Interviewer: The target is a bacterial YcfA family protein, with this sequence: MTKIPRVSAKDLIKFLNKRGFIFISQKGSHIKLRKLSPIKQTIIIPNHKIIRPGTLNNILKKVGITNQELIELLRN

The starting nanobody, numbered sequentially like the target rather than by an antibody scheme, is: EVQLVESGGGLVQAGGSLGLSCSASGLTFSISLMGWYRQAPGKQREFVARIFGDGEANYADTVKGRFTISRDNAKNTVYLQMNSLKPEDTAVYYCSSGTVYEPGYWGQGTLVTVSS

In silico complex, binder last:
Amino acid sequence: MTKIPRVSAKDLIKFLNKRGFIFISQKGSHIKLRKLSPIKQTIIIPNHKIIRPGTLNNILKKVGITNQELIELLRN
Amino acid sequence: EVQLVESGGGLVQAGGSLGLSCSASGLTFSISLMGWYRQAPGKQREFVARIFGDGEANYADTVKGRFTISRDNAKNTVYLQMNSLKPEDTAVYYCSSGTVYEPGYWGQGTLVTVSS
Repeated sequence: MTKIPRVSAKDLIKFLNKRGFIFISQKGSHIKLRKLSPIKQTIIIPNHKIIRPGTLNNILKKVGITNQELIELLRN
Repeated sequence: EVQLVESGGGLVQAGGSLGLSCSASGLTFSISLMGWYRQAPGKQREFVARIFGDGEANYADTVKGRFTISRDNAKNTVYLQMNSLKPEDTAVYYCSSGTVYEPGYWGQGTLVTVSS
């Protein structure tokens, strides 16, 4: 599948919670999440009803998640 | 700082019902995974139920069909309705938030005692 779904911050954070990311804080419209294991990683998610595709793609790349993995998880 | 405060614990007869609530602050509640765990005397803390920001809920097999988790995003509150209670449900119940694998935040706990 080549199309990236329309994804809200709520959807993305649900997926990231399943990948071990925990809420740390929110500053303005930006939510900070952190994963401690196996390697500490901090990411910033814009709290929007629809995340811009470029932003979503950058986040997924940074956390090592394919578009297909995201699509499959959101269907379930 | 994240704060989770449980209420609603108490003594109830077997077969009865009890509702727990958890007031949350210091997190973006509407997108946060919320959950309930419990710890019986001498046992490890165990998963009871979780609810995602979108309302999807998962339950431990031991409580399916008897317990219902729900959330009110306007009140920053998560609930656990417990029906058909058994003495085995006696435990301290903890509100939680974190990941699917384990919470990073915990409440102080509220005691539920189910008598026969």

Designer: All structures and binding effects discussed here are predicted by computer, not measured in a laboratory.

Interviewer: What does Ser30Gly/Gly53Leu do to the nanobody?

Designer: It is computed to be unfavorable against the starting design, which we keep. Binder Ser30 in CDR1 and Gly53 in CDR2 both graze Lys10, on a target helix. Leucine may crowd that spot, or glycine may loosen CDR1, but the variant has no reliable binding arrangement to inspect.

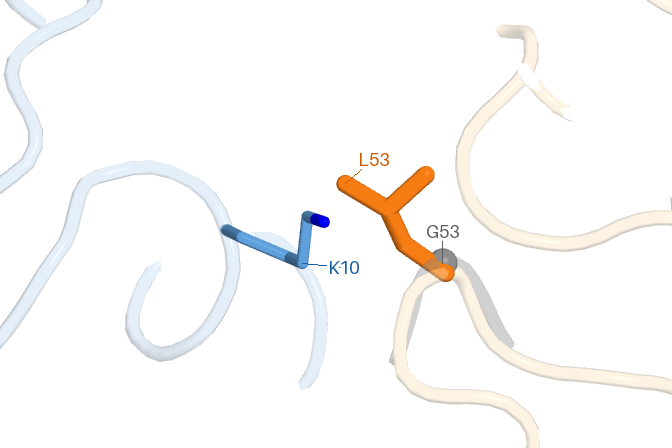
Gly53Leu near target Lys10, with the variant laid onto the earlier pose, the old side chain gray, the new one orange and target residues blue. Throughout, dashed lines are the polar contacts of just the one model drawn; the text follows the consensus of the predictions, so the two can differ.

Interviewer: What about Thr99Ser/Val100Gly, in CDR3?

Designer: The prediction is about level, so the starting design stays. Thr99 rests against target Gly20, Phe21 and Ile22, whereas serine reaches only Gly20. Glycine loses Val100's contact with target Lys18 but retains the backbone hydrogen bond to target Asn17. That bond needs no side chain, which may explain the tolerance.

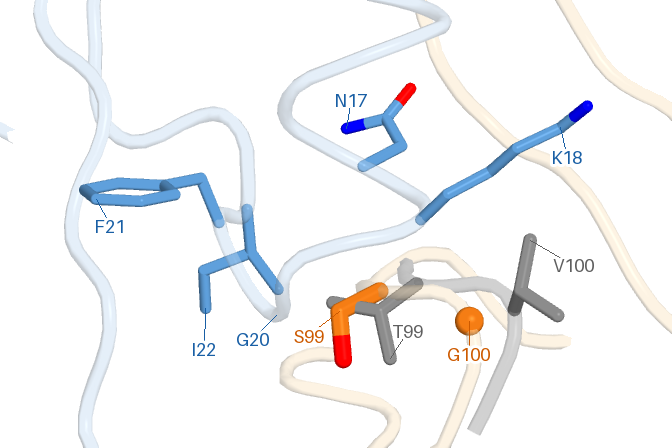
Thr99Ser/Val100Gly with target Asn17, Lys18 and Gly20 to Ile22.

Interviewer: And Leu27Tyr/Thr28Val, in CDR1?

Designer: That comes out behind the starting design in the prediction. Both original residues lie against Phe23 on a target strand, and Thr28 hydrogen-bonds to target Gln26. Valine has threonine's shape without its hydroxyl, so it cannot make that side-chain bond, while tyrosine needs more room than leucine. With the variant's placement uncertain, either could be responsible.

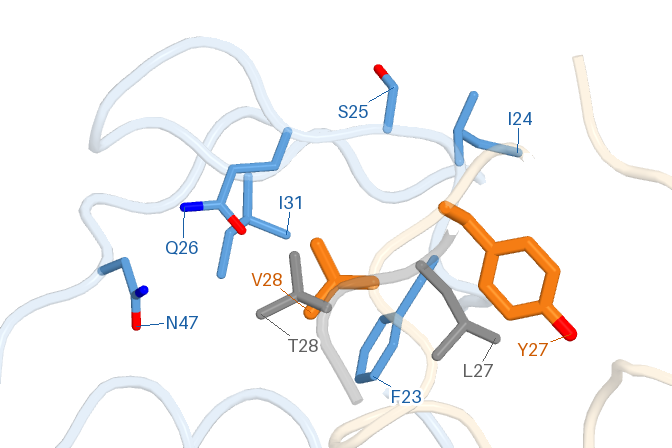
Leu27Tyr/Thr28Val near target Phe23 and Gln26.

Interviewer: How does Phe52Leu/Asp54Phe fare in CDR2?

Designer: It is computed to be unfavorable, and no dependable pose emerges. In the starting design, Phe52 lies along the target's Lys14 and Lys18, and Asp54 forms a salt bridge with Lys14. The variant gives up both a broad ring and a complementary charge, which probably outweighs any relief from having Asp54 near the similarly charged target Asp11.

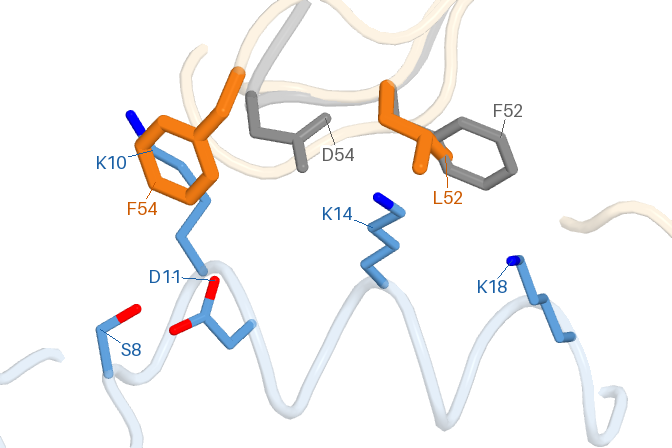
Phe52Leu/Asp54Phe laid onto the earlier pose, near target Asp11, Lys14 and Lys18.

Interviewer: What happens with Gly53Asn/Val100Gln?

Designer: It comes out ahead in the prediction and becomes the best design so far. Where Gly53 only brushes target Lys10, Asn53 nestles against it and makes hydrogen bonds involving each residue's backbone. Gln100 preserves valine's contacts with target Asn17 and Lys18, and binder Glu56 gains a salt bridge to Lys18. A better polar fit along the helix seems likely, though this comparison cannot divide the credit.

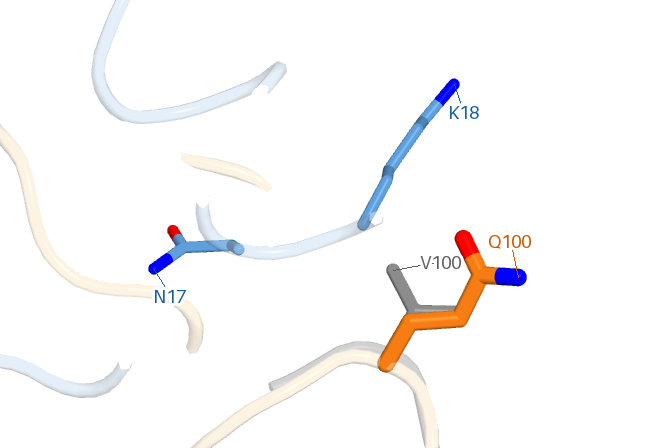
Val100Gln beside target Asn17 and Lys18.

Interviewer: From there, what does Asn53Gly/Gly104Ala do?

Designer: It falls far behind in the prediction, with no trustworthy placement. Glycine removes the side chain that fits against target Lys10. In CDR3, Gly104 just reaches target Ile22, and even an added methyl group might restrict the loop's shape there. We keep Asn53 and Gly104.

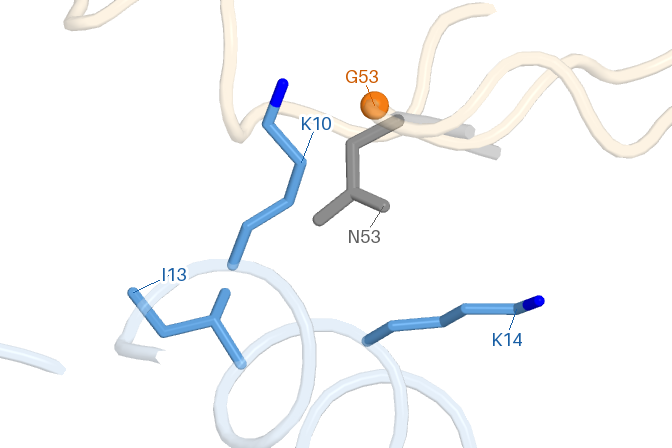
Asn53Gly near target Lys10, Ile13 and Lys14.

Interviewer: And Asp54Tyr alone?

Designer: That is computed to be strongly unfavorable. Asp54 sits against target Lys14 and pairs with its positive charge, which a neutral tyrosine cannot do. The model offers no firm pose, but a small acid appears to suit this position better than an aromatic ring, consistent with the earlier variant containing Phe54.

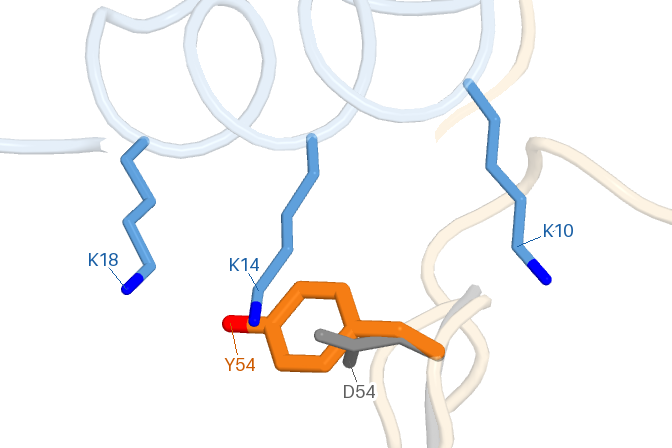
Asp54Tyr laid onto the earlier pose, near target Lys10, Lys14 and Lys18.

Interviewer: How about Leu27Lys/Phe52Tyr?

Designer: The pair comes out far behind the best design so far, and the predicted arrangement is unreliable. Lysine puts a charge where leucine makes a hydrophobic contact with target Phe23. Tyrosine adds a hydroxyl to the ring lying against target Lys14 and Lys18, where it may lack room or a partner. Either change could cause the loss.

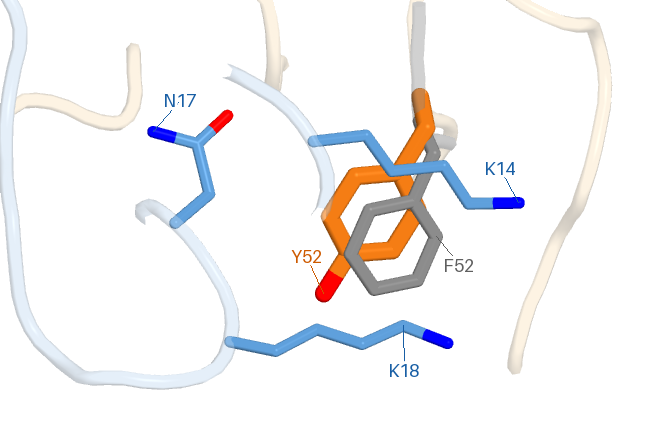
Phe52Tyr laid onto the earlier pose, near target Lys14, Asn17 and Lys18.

Interviewer: What does Ile31Leu/Gly104Ile give?

Designer: A strongly unfavorable prediction, without a well-defined complex. The binder's Ile31, in CDR1, fits against the target's Ile13 and the target's own Ile31. Leucine is similarly hydrophobic but branches differently, so it might fit that patch less well. Meanwhile, isoleucine at binder position 104 brings bulk near target Ile22 and limits backbone freedom.

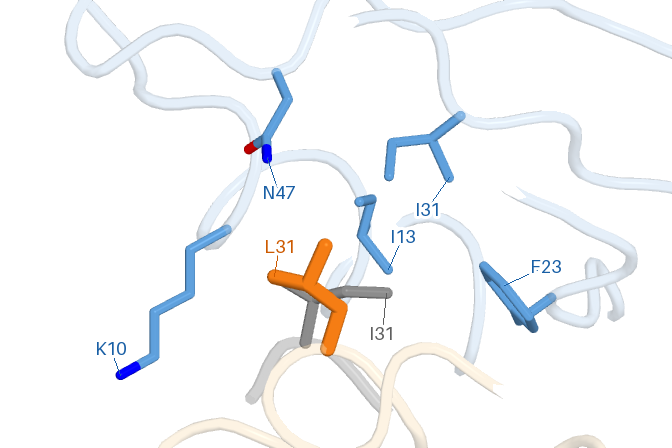
Binder Ile31Leu near target Ile13, Phe23 and Ile31.

Interviewer: What about Glu56Asp, in CDR2?

Designer: It is computed to be unfavorable by a wide margin. Glu56 forms salt bridges with target Lys14 and Lys18, a helical turn apart. Aspartate has the same charge but is one carbon shorter. No convincing pose remains to check, though the result suggests that reach matters as well as charge.

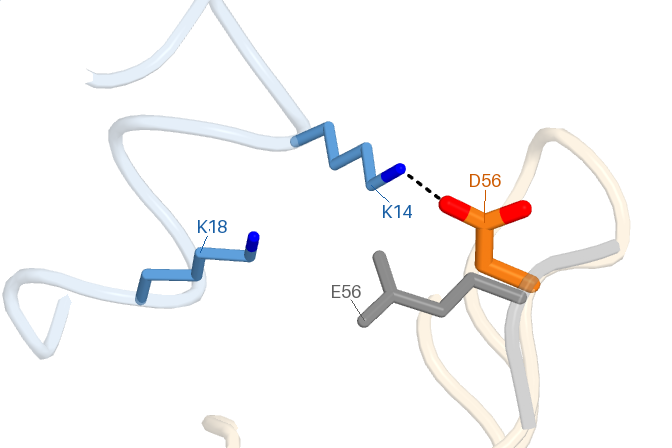
Glu56Asp beside target Lys14 and Lys18.

Interviewer: And Thr99Lys/Tyr101Thr, in CDR3?

Designer: This variant comes out far behind in the prediction, its position on the target unresolved. Thr99 lies against target Gly20, Phe21 and Ile22, and Tyr101 hydrogen-bonds to the backbone of target Lys18. A long, positive lysine may be awkward near that basic helix, and threonine lacks tyrosine's reach. The effects cannot be separated here.

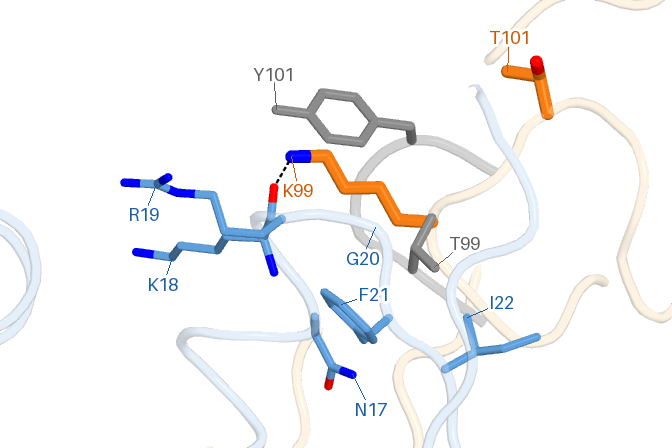
Thr99Lys/Tyr101Thr near target Asn17 through Ile22.

Interviewer: What does Asn53Glu do?

Designer: It is computed to be very unfavorable, leaving no credible pose. An acid near target Lys10 might seem attractive, but Asn53 works through close fit and hydrogen bonds involving the backbone. Glutamate is longer, and its side chain cannot donate a hydrogen bond when charged. Either difference could spoil that fit.

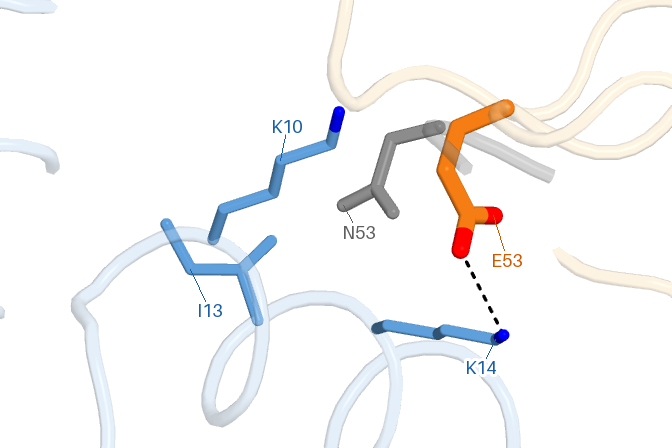
Asn53Glu near target Lys10, Ile13 and Lys14.

Interviewer: How does Ser30Arg/Gly104Val compare?

Designer: In the prediction it lands far behind, and the binder cannot be placed with certainty. Arginine brings a positive charge where Ser30 skims the positive target Lys10. Valine replaces the flexible Gly104 beside target Ile22. Every variant replacing that glycine has fared badly, which hints at a need for it, but each also carries another change.

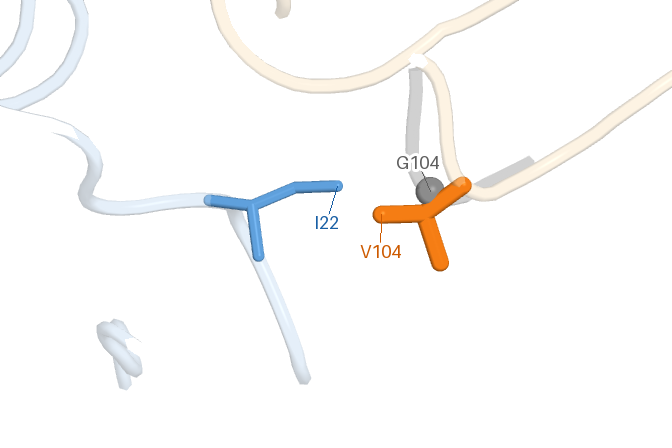
Gly104Val beside target Ile22.

Interviewer: And Asn53Gly by itself?

Designer: It is computed to be unfavorable, with an uncertain pose. This isolates position 53 and supports the idea that asparagine's fit against target Lys10 contributes to predicted binding. The setback is smaller than with Asn53Gly/Gly104Ala, suggesting that alanine at 104 carries a cost of its own.

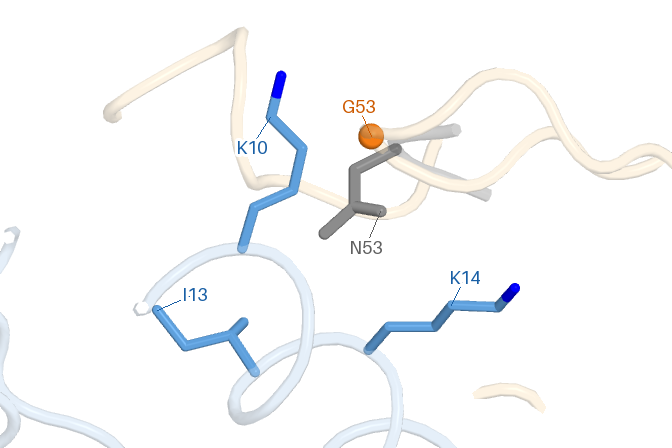
Asn53Gly with target Lys10, Ile13 and Lys14.

Interviewer: What happens with Asn53Phe/Gly98Phe?

Designer: It comes out far behind in the prediction. Phenylalanine at 53 has no side-chain group to reproduce asparagine's hydrogen bonding with target Lys10. In CDR3, Gly98 lightly contacts target Asn17 and Ile22, where a ring may not fit. Crowding is plausible at both sites, although no settled pose confirms it.

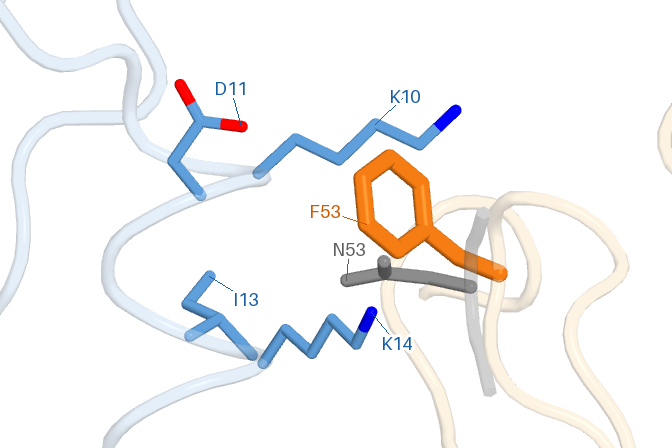
Asn53Phe laid onto the earlier pose, near target Lys10, Asp11, Ile13 and Lys14.

Interviewer: What about Tyr101Asp, in CDR3?

Designer: That is computed to be favorable, so it joins Asn53 and Gln100 in the best design so far. Tyrosine's hydrogen bond to the backbone of target Lys18 disappears, and aspartate only grazes target Leu36. Those contacts don't explain the gain. Negative charge may suit this lysine-rich target, or the loop may settle differently.

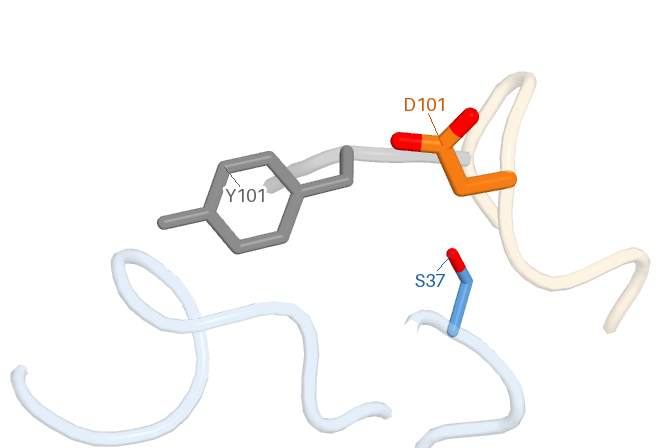
Tyr101Asp near target Ser37, with the old binder laid onto the new pose.

Interviewer: And Leu33Phe/Gly98Glu on that design?

Designer: The prediction is strongly unfavorable and yields no clear binding mode. Leu33, in CDR1, rests on target Asn17, and a larger ring may disturb that fit. Glutamate introduces bulk and charge where Gly98 just meets the hydrophobic target Ile22. Neither change is isolated, and both are dropped.

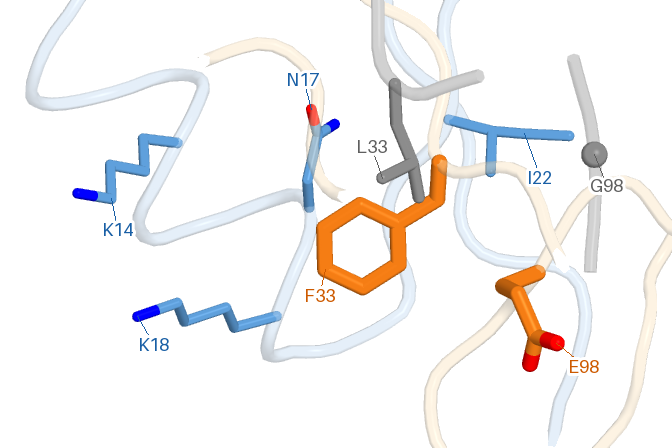
Leu33Phe/Gly98Glu near target Lys14, Asn17, Lys18 and Ile22.

Interviewer: How does Thr99Gly/Glu102Thr fare in CDR3?

Designer: It comes out ahead in the prediction, and both changes are kept. By this stage Thr99 only brushes target Ile22, while glycine lightly meets target Asn17, Gly20, Phe21 and Ile22. Glu102 lies against target Ile22 and Leu36, bonds to the Leu36 backbone and forms a salt bridge with target Arg34; threonine merely skims Gly20 and Ile22. The contacts don't account for the improvement, though smaller residues might ease strain in the loop.

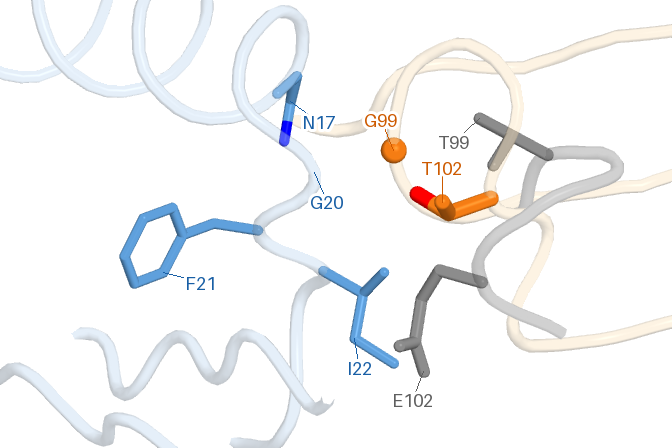
Thr99Gly/Glu102Thr near target Asn17 and Gly20 to Ile22, with the old binder laid onto the new pose.

Interviewer: Which design is best overall?

Designer: The one carrying Gly53Asn/Thr99Gly/Val100Gln/Tyr101Asp/Glu102Thr. It comes out far ahead of the start in the prediction, with a confidently modelled interface. Its sequence is: EVQLVESGGGLVQAGGSLGLSCSASGLTFSISLMGWYRQAPGKQREFVARIFNDGEANYADTVKGRFTISRDNAKNTVYLQMNSLKPEDTAVYYCSSGGQDTPGYWGQGTLVTVSS

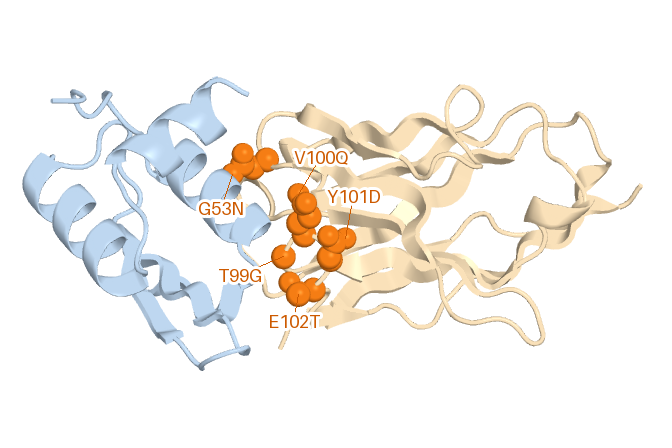
The final complex, with the target pale blue, the binder pale orange and side chains that differ from the start as orange spheres.

Interviewer: What does this target want from a binder?

Designer: The predictions favor a close match between CDR2 and the target's lysine-rich helix. That means a compact amide, Asn53, at target Lys10, a small acid, Asp54, at Lys14, and a longer acid, Glu56, reaching both Lys14 and Lys18. Binder Phe52 lays a ring along those last two lysines. Binder Leu33 rests on target Asn17, and Gln100 holds the same residue through a backbone bond.

Beside the helix, the favored design keeps hydrophobic contacts: binder Ile31 on target Ile13 and Ile31, and binder Leu27 on target Phe23. Binder Thr28 hydrogen-bonds to target Gln26, and Tyr105 to the Phe23 backbone. The evidence on individual CDR1 residues is weaker, because they change only in pairs.

In CDR3, the predictions favor aspartate over tyrosine at 101, and Gly99 together with Thr102, despite their sparse contacts. They argue against shortening Glu56, making position 54 aromatic or replacing Asn53 with glycine or glutamate. More tentatively, they discourage adding positive charge or putting side chains at Gly98 and Gly104.